Mutating a nanobody against an archaeal thioredoxin

The surface in question on this archaeal thioredoxin lies where the two ends of the chain come close to a helix and the loop that follows it. It mixes hydrophobic side chains with acidic and basic ones. The binder is a nanobody, a single antibody domain with three variable loops, CDR1, CDR2 and CDR3, on a supporting framework.

Target sequence: MKIKVYGSSGCEKCSSLKEKIEEVIDELDNEKQLKVEKIEDMAEMASKGIMSTPAVSISGEVKFRGRLPSKEEIREELI

Starting nanobody: DVQLQASGGGSVQAGGSLRLSCVASQNIDDNTVVGWYRQVPGSQRERVALILRRYIHYAGSVEGRFTISRDNAKNSIYLQMNNLKPEDSAVYYCRARDDDVYWGQGTQVTVSS

The predicted pose of the binder on its target:
């Protein structure tokens, strides 16, 4: 399961979202298999149809676009 | 492609117990989300219990009565169901998730008053 957070290097919301997702992963005790990668590559964002950031993909499918999901919403996508 | 085989369903009087088992065709490890779901005709399949490593979740209606467990060496997932009630009657499905979601065949649980 690959988790990607999309946004530019200057996006504070995107960095905070990555940290939030890492907190959820720690609560699930899955530190060895679930990794969160931040994607700043505009070509990759365009190929996924991502027009608004922050955005999150899980296992190749975009789950959240242009908003900050709650920890509960994130957890539901990981279980 | 993982195949799941669920068993252990049956008929029991209210207050009784059943133990469901689910065997996976390939190795499952602690990073696979495993769980049990149930479905009553005309309703959506609902989550009963799941495990991911040390994280365990139960539906409120079964908490304290049901216990989920896993034995990775046997590629098996279990649901111990105690103090069964008529409202627990349903088809029970085991589920495993890594990058894909895999479902077992249902096993019927029927609880008589």
């Amino acid at each position: 399961m690959k988790i990607k957070v999309y946004g530019s290097s200057g996006c504070e919301k995107c960095s905070s979202l990555k940290e939030k997702i890492e907190e959820v992963i720690d609560e699930l005790d899955n530190e060895k298999q679930l990794k969160v990668e931040k994607i700043e590559d505009m070509a990759e964002m365009a190929s996924k149809g991502i027009m608004s950031t922050p955005a999150v993909s899980i296992s190749g499918e975009v789950k959240f676009r242009g908003r900050l999901p709650s920890k509960e919403e994130i957890r539901e996508e990981l279980i | 492609d993982v195949q799941l085989q669920a068993s252990g369903g049956g008929s029991v009087q209210a207050g009784g117990s059943l133990r469901l088992s689910c065997v996976a065709s390939q190795n499952i490890d602690d990073n696979t989300v495993v769980g049990w779901y149930r479905q009553v005709p005309g309703s959506q399949r609902e989550r009963v219990a799941l495990i991911l490593r040390r994280y365990i979740h139960y539906a409120g209606s079964v908490e304290g009565r049901f216990t989920i467990s896993r034995d990775n060496a046997k590629n098996s997932i279990y649901l111990q169901m105690n103090n069964l009630k008529p409202e627990d009657s349903a088809v029970y499905y085991c589920r495993a998730r890594d990058d894909d979601v895999y479902w077992g065949q249902g096993t019927q649980v029927t609880v008589s008053s």

Nothing here was measured: all structures and effects on binding are computed predictions. Residues are numbered sequentially along each chain, not by an antibody scheme. Every mutation is in the nanobody, and each variant is built from the best design so far and compared with it. The starting design has no reliable placement on the target.

Note on V33L: predicted binding goes down. This CDR1 mutation lengthens a hydrophobic side chain by one carbon. Neither version docks convincingly, so there are no trustworthy contacts to explain the difference, and Val33 stays.

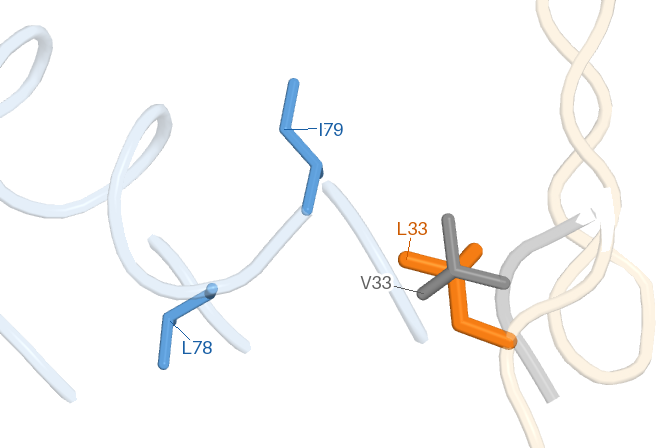
V33L near target Leu78 and Ile79, with the old side chain in gray, the new one in orange and target residues in blue. Here and below, any dashes link polar atoms that lie close in one sampled model; a bond that most other predictions lack is treated as absent in the text.

The V33S variant is predicted to bind the target better than the best design so far. The nanobody now takes a definite position, with Ser33 resting against Ile79, the target's last residue. Since serine is smaller than both valine and leucine, a plausible reading is that this spot has little room to spare. V33S is carried forward.

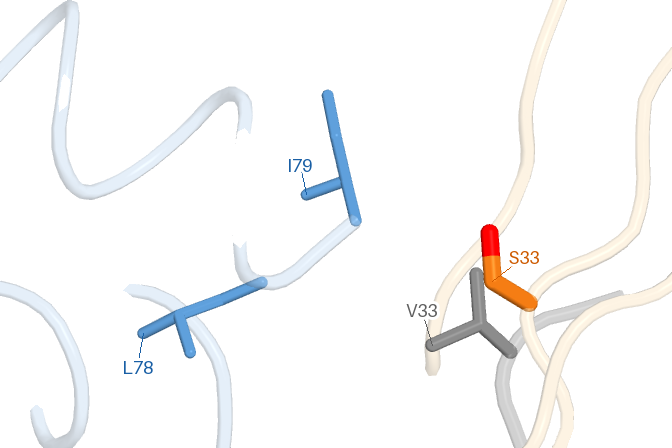
V33S beside target Leu78 and Ile79.

Consider S33R+L50S+R95M, which greatly worsens predicted binding. All three original residues meet target Ile79: Ser33 and CDR2's Leu50 lie against it, and CDR3's Arg95 hydrogen-bonds to its backbone. The variant has no dependable binding mode. Added bulk at 33, less hydrophobic surface at 50 and the loss of a hydrogen-bond donor at 95 could each be responsible.

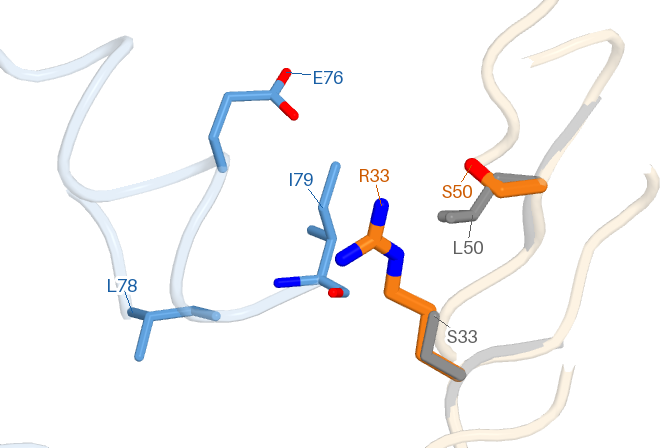
S33R and L50S laid onto the earlier design's pose, near target Glu76, Leu78 and Ile79.

Note on D30E+N31F+R53G: predicted binding goes up. In CDR1, Asp30 and Asn31 have no steady partner, and their replacements only graze target Gln33. In CDR2, Arg53 lies against target Asp29, whereas Gly53 just brushes target Leu28 and Asn30.

More happens around the mutations. The nanobody's Asp29 gains a backbone hydrogen bond to target Gln33, and its Thr32 gains one to target Asn30 while settling against target Met1. Meanwhile the nanobody's Leu52 loses its packing with target Ile79, and its Tyr55 loosens from target Leu28 and Ile79. This suggests that the loops reseat, although no single mutation can be credited. All three are kept.

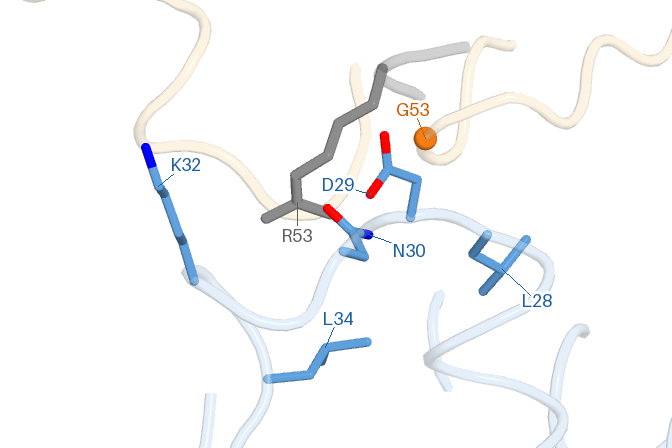
R53G with target Leu28, Asp29, Asn30, Lys32 and Leu34.

Against this target, the L52I variant is a far worse predicted binder than the best design so far. Leu52 in CDR2 nestles against target Leu28 and Leu78, and with isoleucine the nanobody has no clear placement. The two side chains are equal in size, but isoleucine branches next to the backbone, so this hydrophobic patch probably selects for shape.

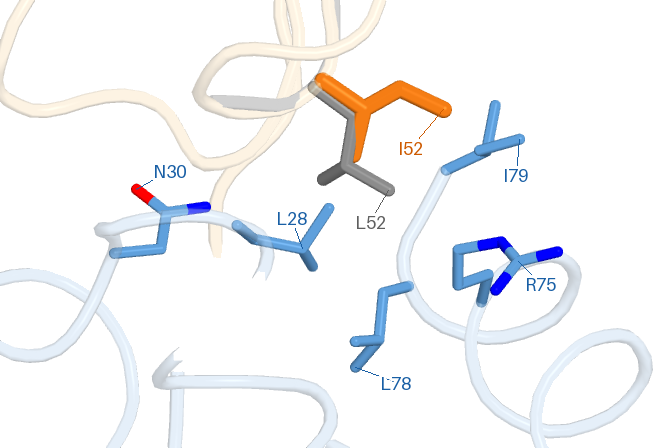
L52I laid onto the earlier design's pose, among target Leu28, Leu78 and Ile79.

Consider R97W, which sharply weakens predicted binding. Arg97 in CDR3 spans both ends of the target chain, packing against Met1 and Ile79 and hydrogen-bonding to the backbone of Glu77 and Ile79. With tryptophan, the docking becomes uncertain. A rigid ring probably cannot replace a flexible, positive side chain that offers several hydrogen-bond donors to the end of a helix.

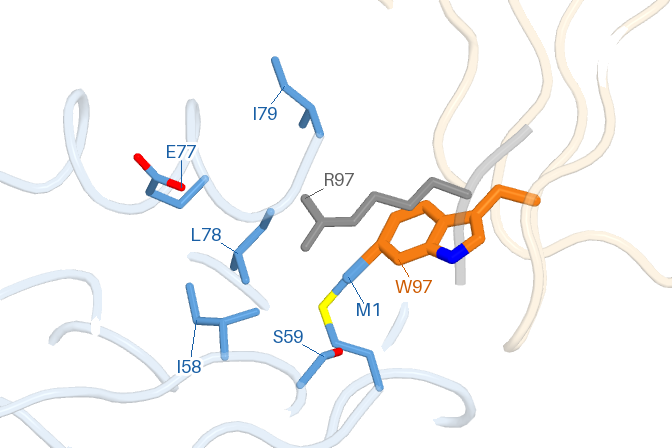
R97W near target Met1, Ser59, Glu77 and Ile79.

Note on E30D+G53R+H57R: predicted binding drops steeply. Two of these mutations restore starting residues, and the third alters CDR2's His57, which has no steady partner. Glu30 and Gly53 touch the target only lightly, yet the variant cannot be placed reliably. Lost contacts hardly explain this, and the three effects cannot be separated.

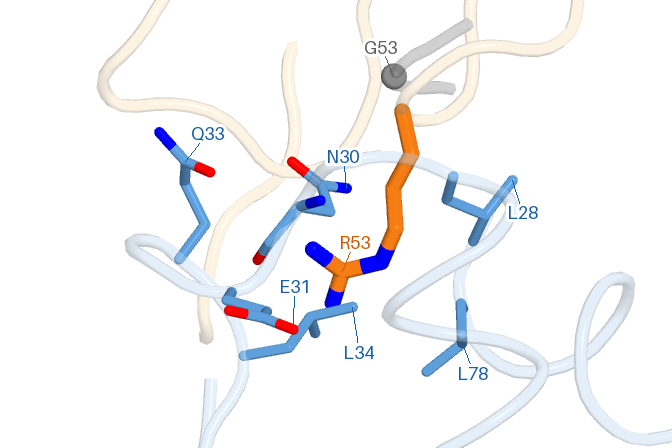
G53R laid onto the earlier design's pose, near target Leu28, Asn30 and Glu31.

The F31V variant is predicted to bind about as well as the best design so far. Phenylalanine and valine alike only skim target Gln33, and a new contact between the nanobody's Tyr55 and target Arg75 brings no clear benefit. The aromatic ring at this CDR1 position appears dispensable, but with nothing gained, Phe31 stays.

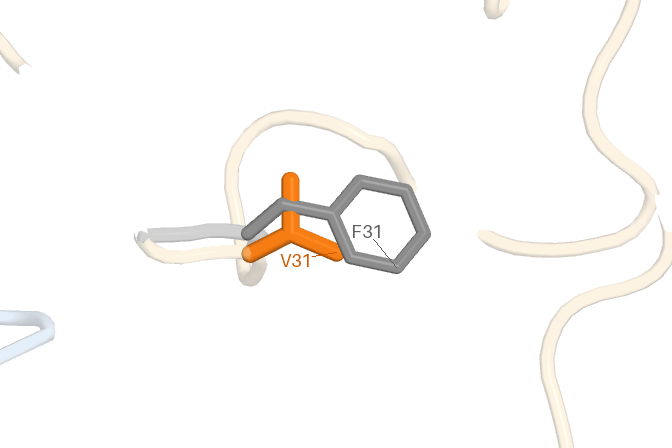
F31V, with no target residue close enough to be drawn.

Consider T32I+S33I+R54D, which makes predicted binding much worse. In CDR1, Thr32 sits against target Met1 and Leu34 and makes its backbone hydrogen bond to target Asn30, while Ser33 now just grazes target Leu78 and Ile79. In CDR2, Arg54 packs against target Leu28 and Asp29, with a backbone hydrogen bond to the first and a salt bridge to the second. The variant has no credible docking. Aspartate would turn that salt bridge into repulsion, and the isoleucines may crowd CDR1, but neither effect is isolated.

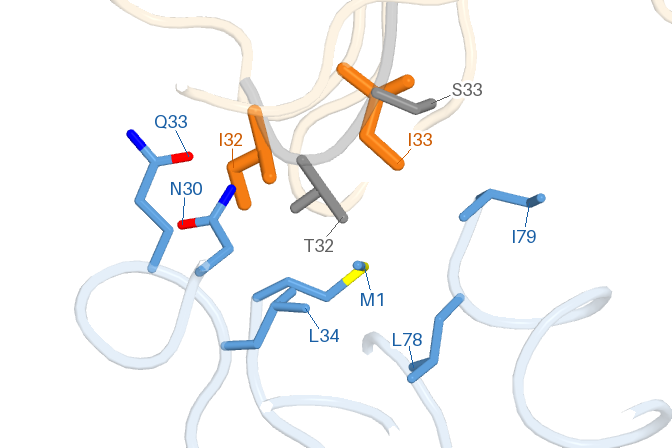
T32I and S33I near target Met1, Asn30, Leu34, Leu78 and Ile79.

Note on D99N: predicted binding falls a long way. Asp99 in CDR3 hydrogen-bonds to the backbone of target Lys2 and to target Ser59, which it also lies against. With asparagine, the nanobody loses its defined position. The shape is nearly the same, but the charge is gone and one accepting oxygen becomes a donating nitrogen, so the site seems to need a carboxylate.

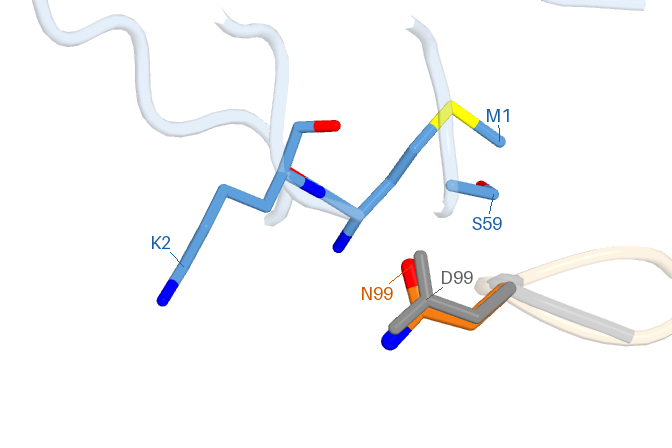
D99N laid onto the earlier design's pose, near target Met1, Lys2 and Ser59.

The R97T variant is expected to bind much more weakly than the best design so far, and it has no reliable placement. Threonine can make hydrogen bonds, but it is probably too short to reach the backbone of target Glu77 and Ile79 or to cover target Met1. Neither a bulky aromatic residue nor a small polar one stands in for Arg97.

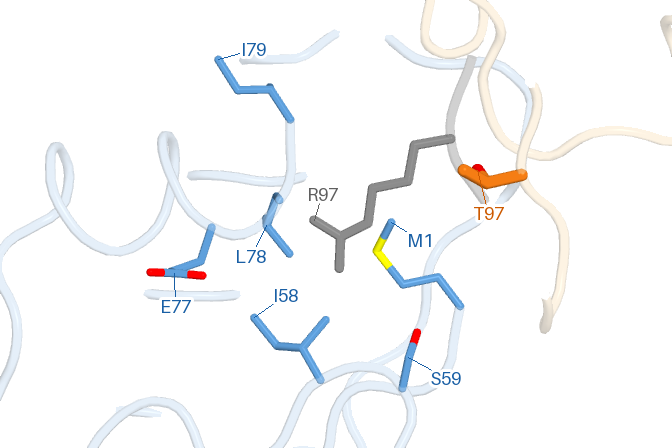
R97T near target Met1, Ser59, Glu77 and Ile79.

Consider G53N+D98L+D99N, which severely reduces predicted binding. Gly53 lightly touches target Leu28 and Asn30, CDR3's Asp98 lightly touches target Met1 and Ser59, and Asp99 makes the hydrogen bonds just described. The variant finds no convincing position. Because D99N is so damaging alone, this result says little about the other two mutations.

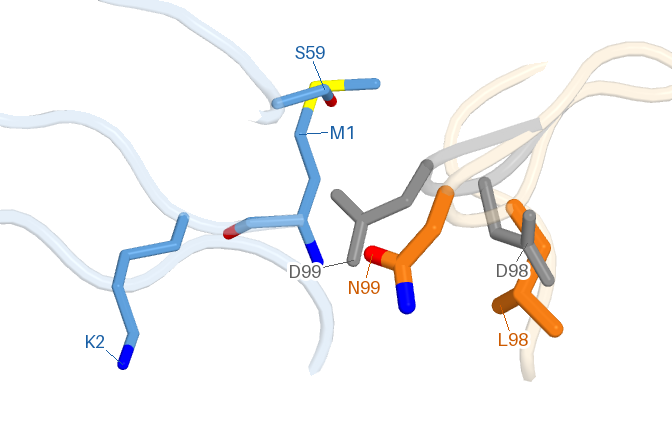
D98L and D99N laid onto the earlier design's pose, near target Met1, Lys2 and Ser59.

Note on F31V+L50V+L52H: predicted binding goes down heavily. The docking is again uncertain, and since F31V is neutral alone, suspicion falls on CDR2. Valine shortens the side chain that meets target Ile79, and histidine brings a polar ring to target Leu28 and Leu78. Either could spoil the hydrophobic fit.

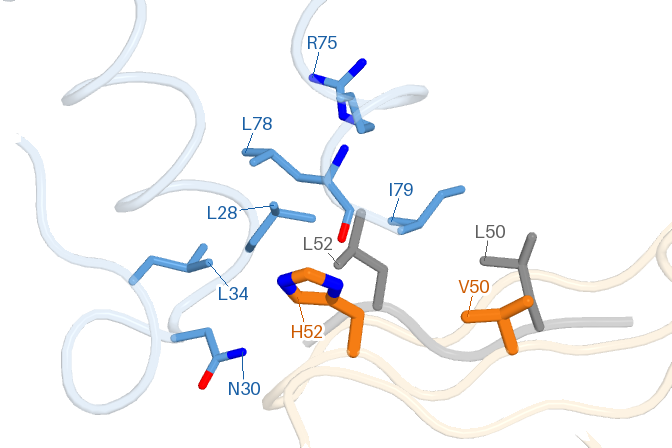
L50V and L52H near target Leu28, Leu78 and Ile79.

The G53A variant is predicted to be a far poorer binder than the best design so far. Gly53 makes only glancing contact with target Leu28 and Asn30, yet one added methyl group leaves the nanobody without a dependable position. There may be no room for a side chain, or CDR2 may need a backbone conformation that only glycine adopts easily. Either would fit the earlier variants carrying arginine or asparagine here.

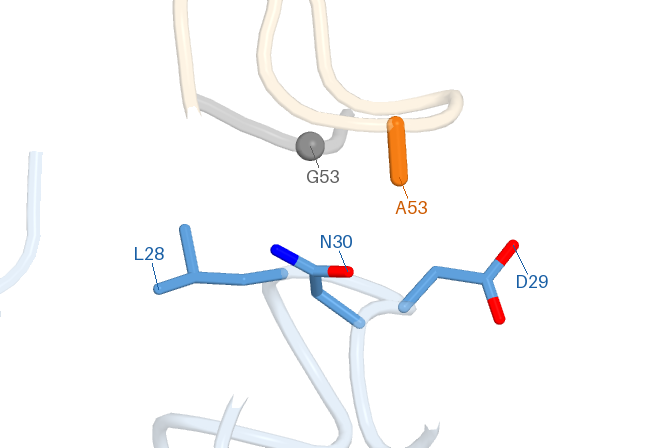
G53A beside target Leu28, Asp29 and Asn30.

Consider D29W, which greatly improves predicted binding. The nanobody's Asp29, in CDR1, makes a backbone hydrogen bond to target Gln33, whereas Trp29 lies against target Glu31. The framework joins in, as Arg70 forms a salt bridge and Asn72 a hydrogen bond with that same glutamate. The nanobody's Ser33 also settles back against target Ile79. The ring offers a broad surface to the glutamate's carbon chain, and removing a negative charge probably makes this acidic loop easier to approach. D29W is carried forward.

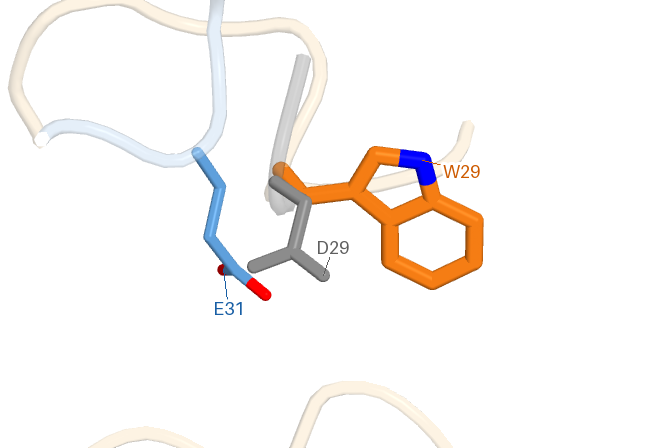
D29W beside target Glu31.

Note on L50Y+R54G+D98E: predicted binding goes down, though the nanobody still docks. Tyr50 packs against target Ile79 as leucine does. Asp98 by now has a salt bridge to target Lys32 and a hydrogen bond to the backbone of target Met1; Glu98 keeps both but loses the packing against Met1. Gly54 retains the backbone hydrogen bond to target Leu28, while giving up arginine's packing and its salt bridge to target Asp29.

Elsewhere, the nanobody's Leu52 gains contact with target Ile79, but its Arg97 no longer packs there, and its Thr32 lets go of target Asn30 and Leu34. The missing Arg54 side chain is a plausible cause of the decline, though it is not tested alone. None of these mutations is kept.

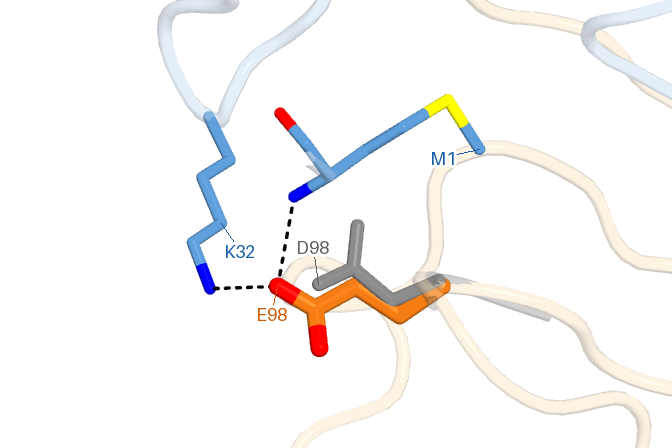
D98E with target Met1 and Lys32.

The S33K+Y55N+D99N variant is predicted to bind far less well than the best design so far. Ser33 rests on target Ile79, CDR2's Tyr55 brushes target Leu28 and Ile79, and Asp99 lies against target Met1, Lys2 and Ser59 with its hydrogen bonds intact. The variant has no trustworthy placement. Lysine may crowd position 33, but D99N could account for the result by itself.

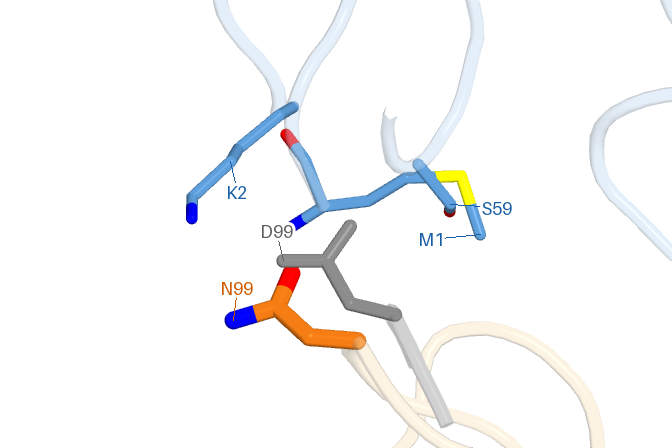
D99N laid onto the earlier design's pose, beside target Met1, Lys2 and Ser59.

Consider R97G, which strongly worsens predicted binding. Arg97 now hydrogen-bonds to target Ser59 in addition to its contacts with target Met1, Glu77 and Ile79. Glycine removes the entire side chain, and the docking becomes unreliable. As with tryptophan and threonine, the likely problem is losing arginine's combination of reach, charge and hydrogen bonding.

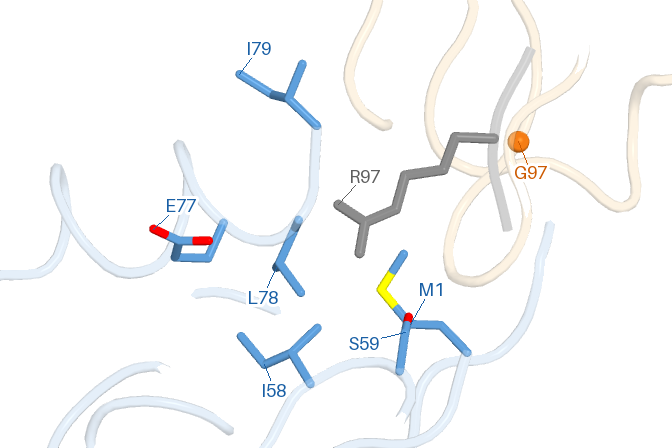
R97G laid onto the earlier design's pose, near target Met1, Ser59, Glu77 and Ile79.

The best design overall carries D29W+D30E+N31F+V33S+R53G. It is predicted to bind far better than the starting nanobody, and its interface is modelled with confidence.

Final nanobody: DVQLQASGGGSVQAGGSLRLSCVASQNIWEFTSVGWYRQVPGSQRERVALILGRYIHYAGSVEGRFTISRDNAKNSIYLQMNNLKPEDSAVYYCRARDDDVYWGQGTQVTVSS

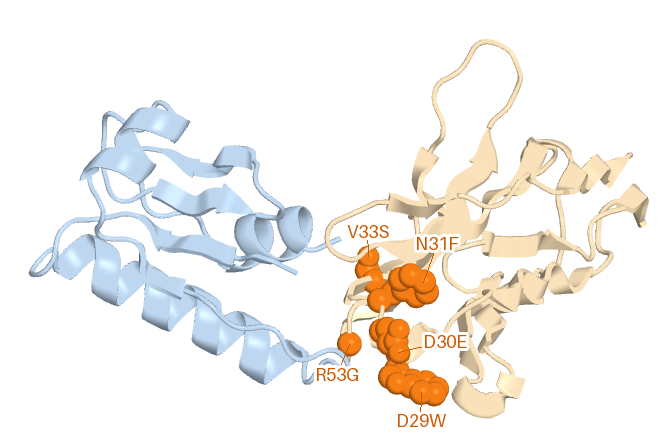
The whole final complex, with the target in pale blue, the nanobody in pale orange and side chains that differ from the start as orange spheres.

The predictions favor a binder that holds both ends of the target chain together with the loop around target Glu31. At the chain ends, they favor arginine at nanobody position 97, reaching target Met1, Ser59 and the backbone of Glu77 and Ile79, and aspartate at 99, bonding to target Lys2 and Ser59. These are supported by the nanobody's Asp98, paired with target Lys32, its Arg95 on the backbone of target Ile79, and its framework Arg47, paired with target Glu76.

For target Leu28, Leu78 and Ile79, the predictions favor a close fit, with leucine at nanobody positions 50 and 52, a small serine at 33 and glycine at 53. Along the target's loop, they favor the nanobody's Trp29, Arg70 and Asn72 around target Glu31, its Arg54 opposite target Asp29, and its Thr32 against target Asn30 and Leu34. Support for positions 32, 50, 54, 95 and 98 rests on contacts and combined mutations, so it is less certain, and the framework residues are never varied. Position 31 accepts valine as readily as phenylalanine.

The changes to avoid, by these predictions, are bulk at 33, a side chain at 53, different branching at 52, replacement of Arg97 and neutralization of Asp99. At this interface, even a substitution that looks conservative can cost most of the predicted fit.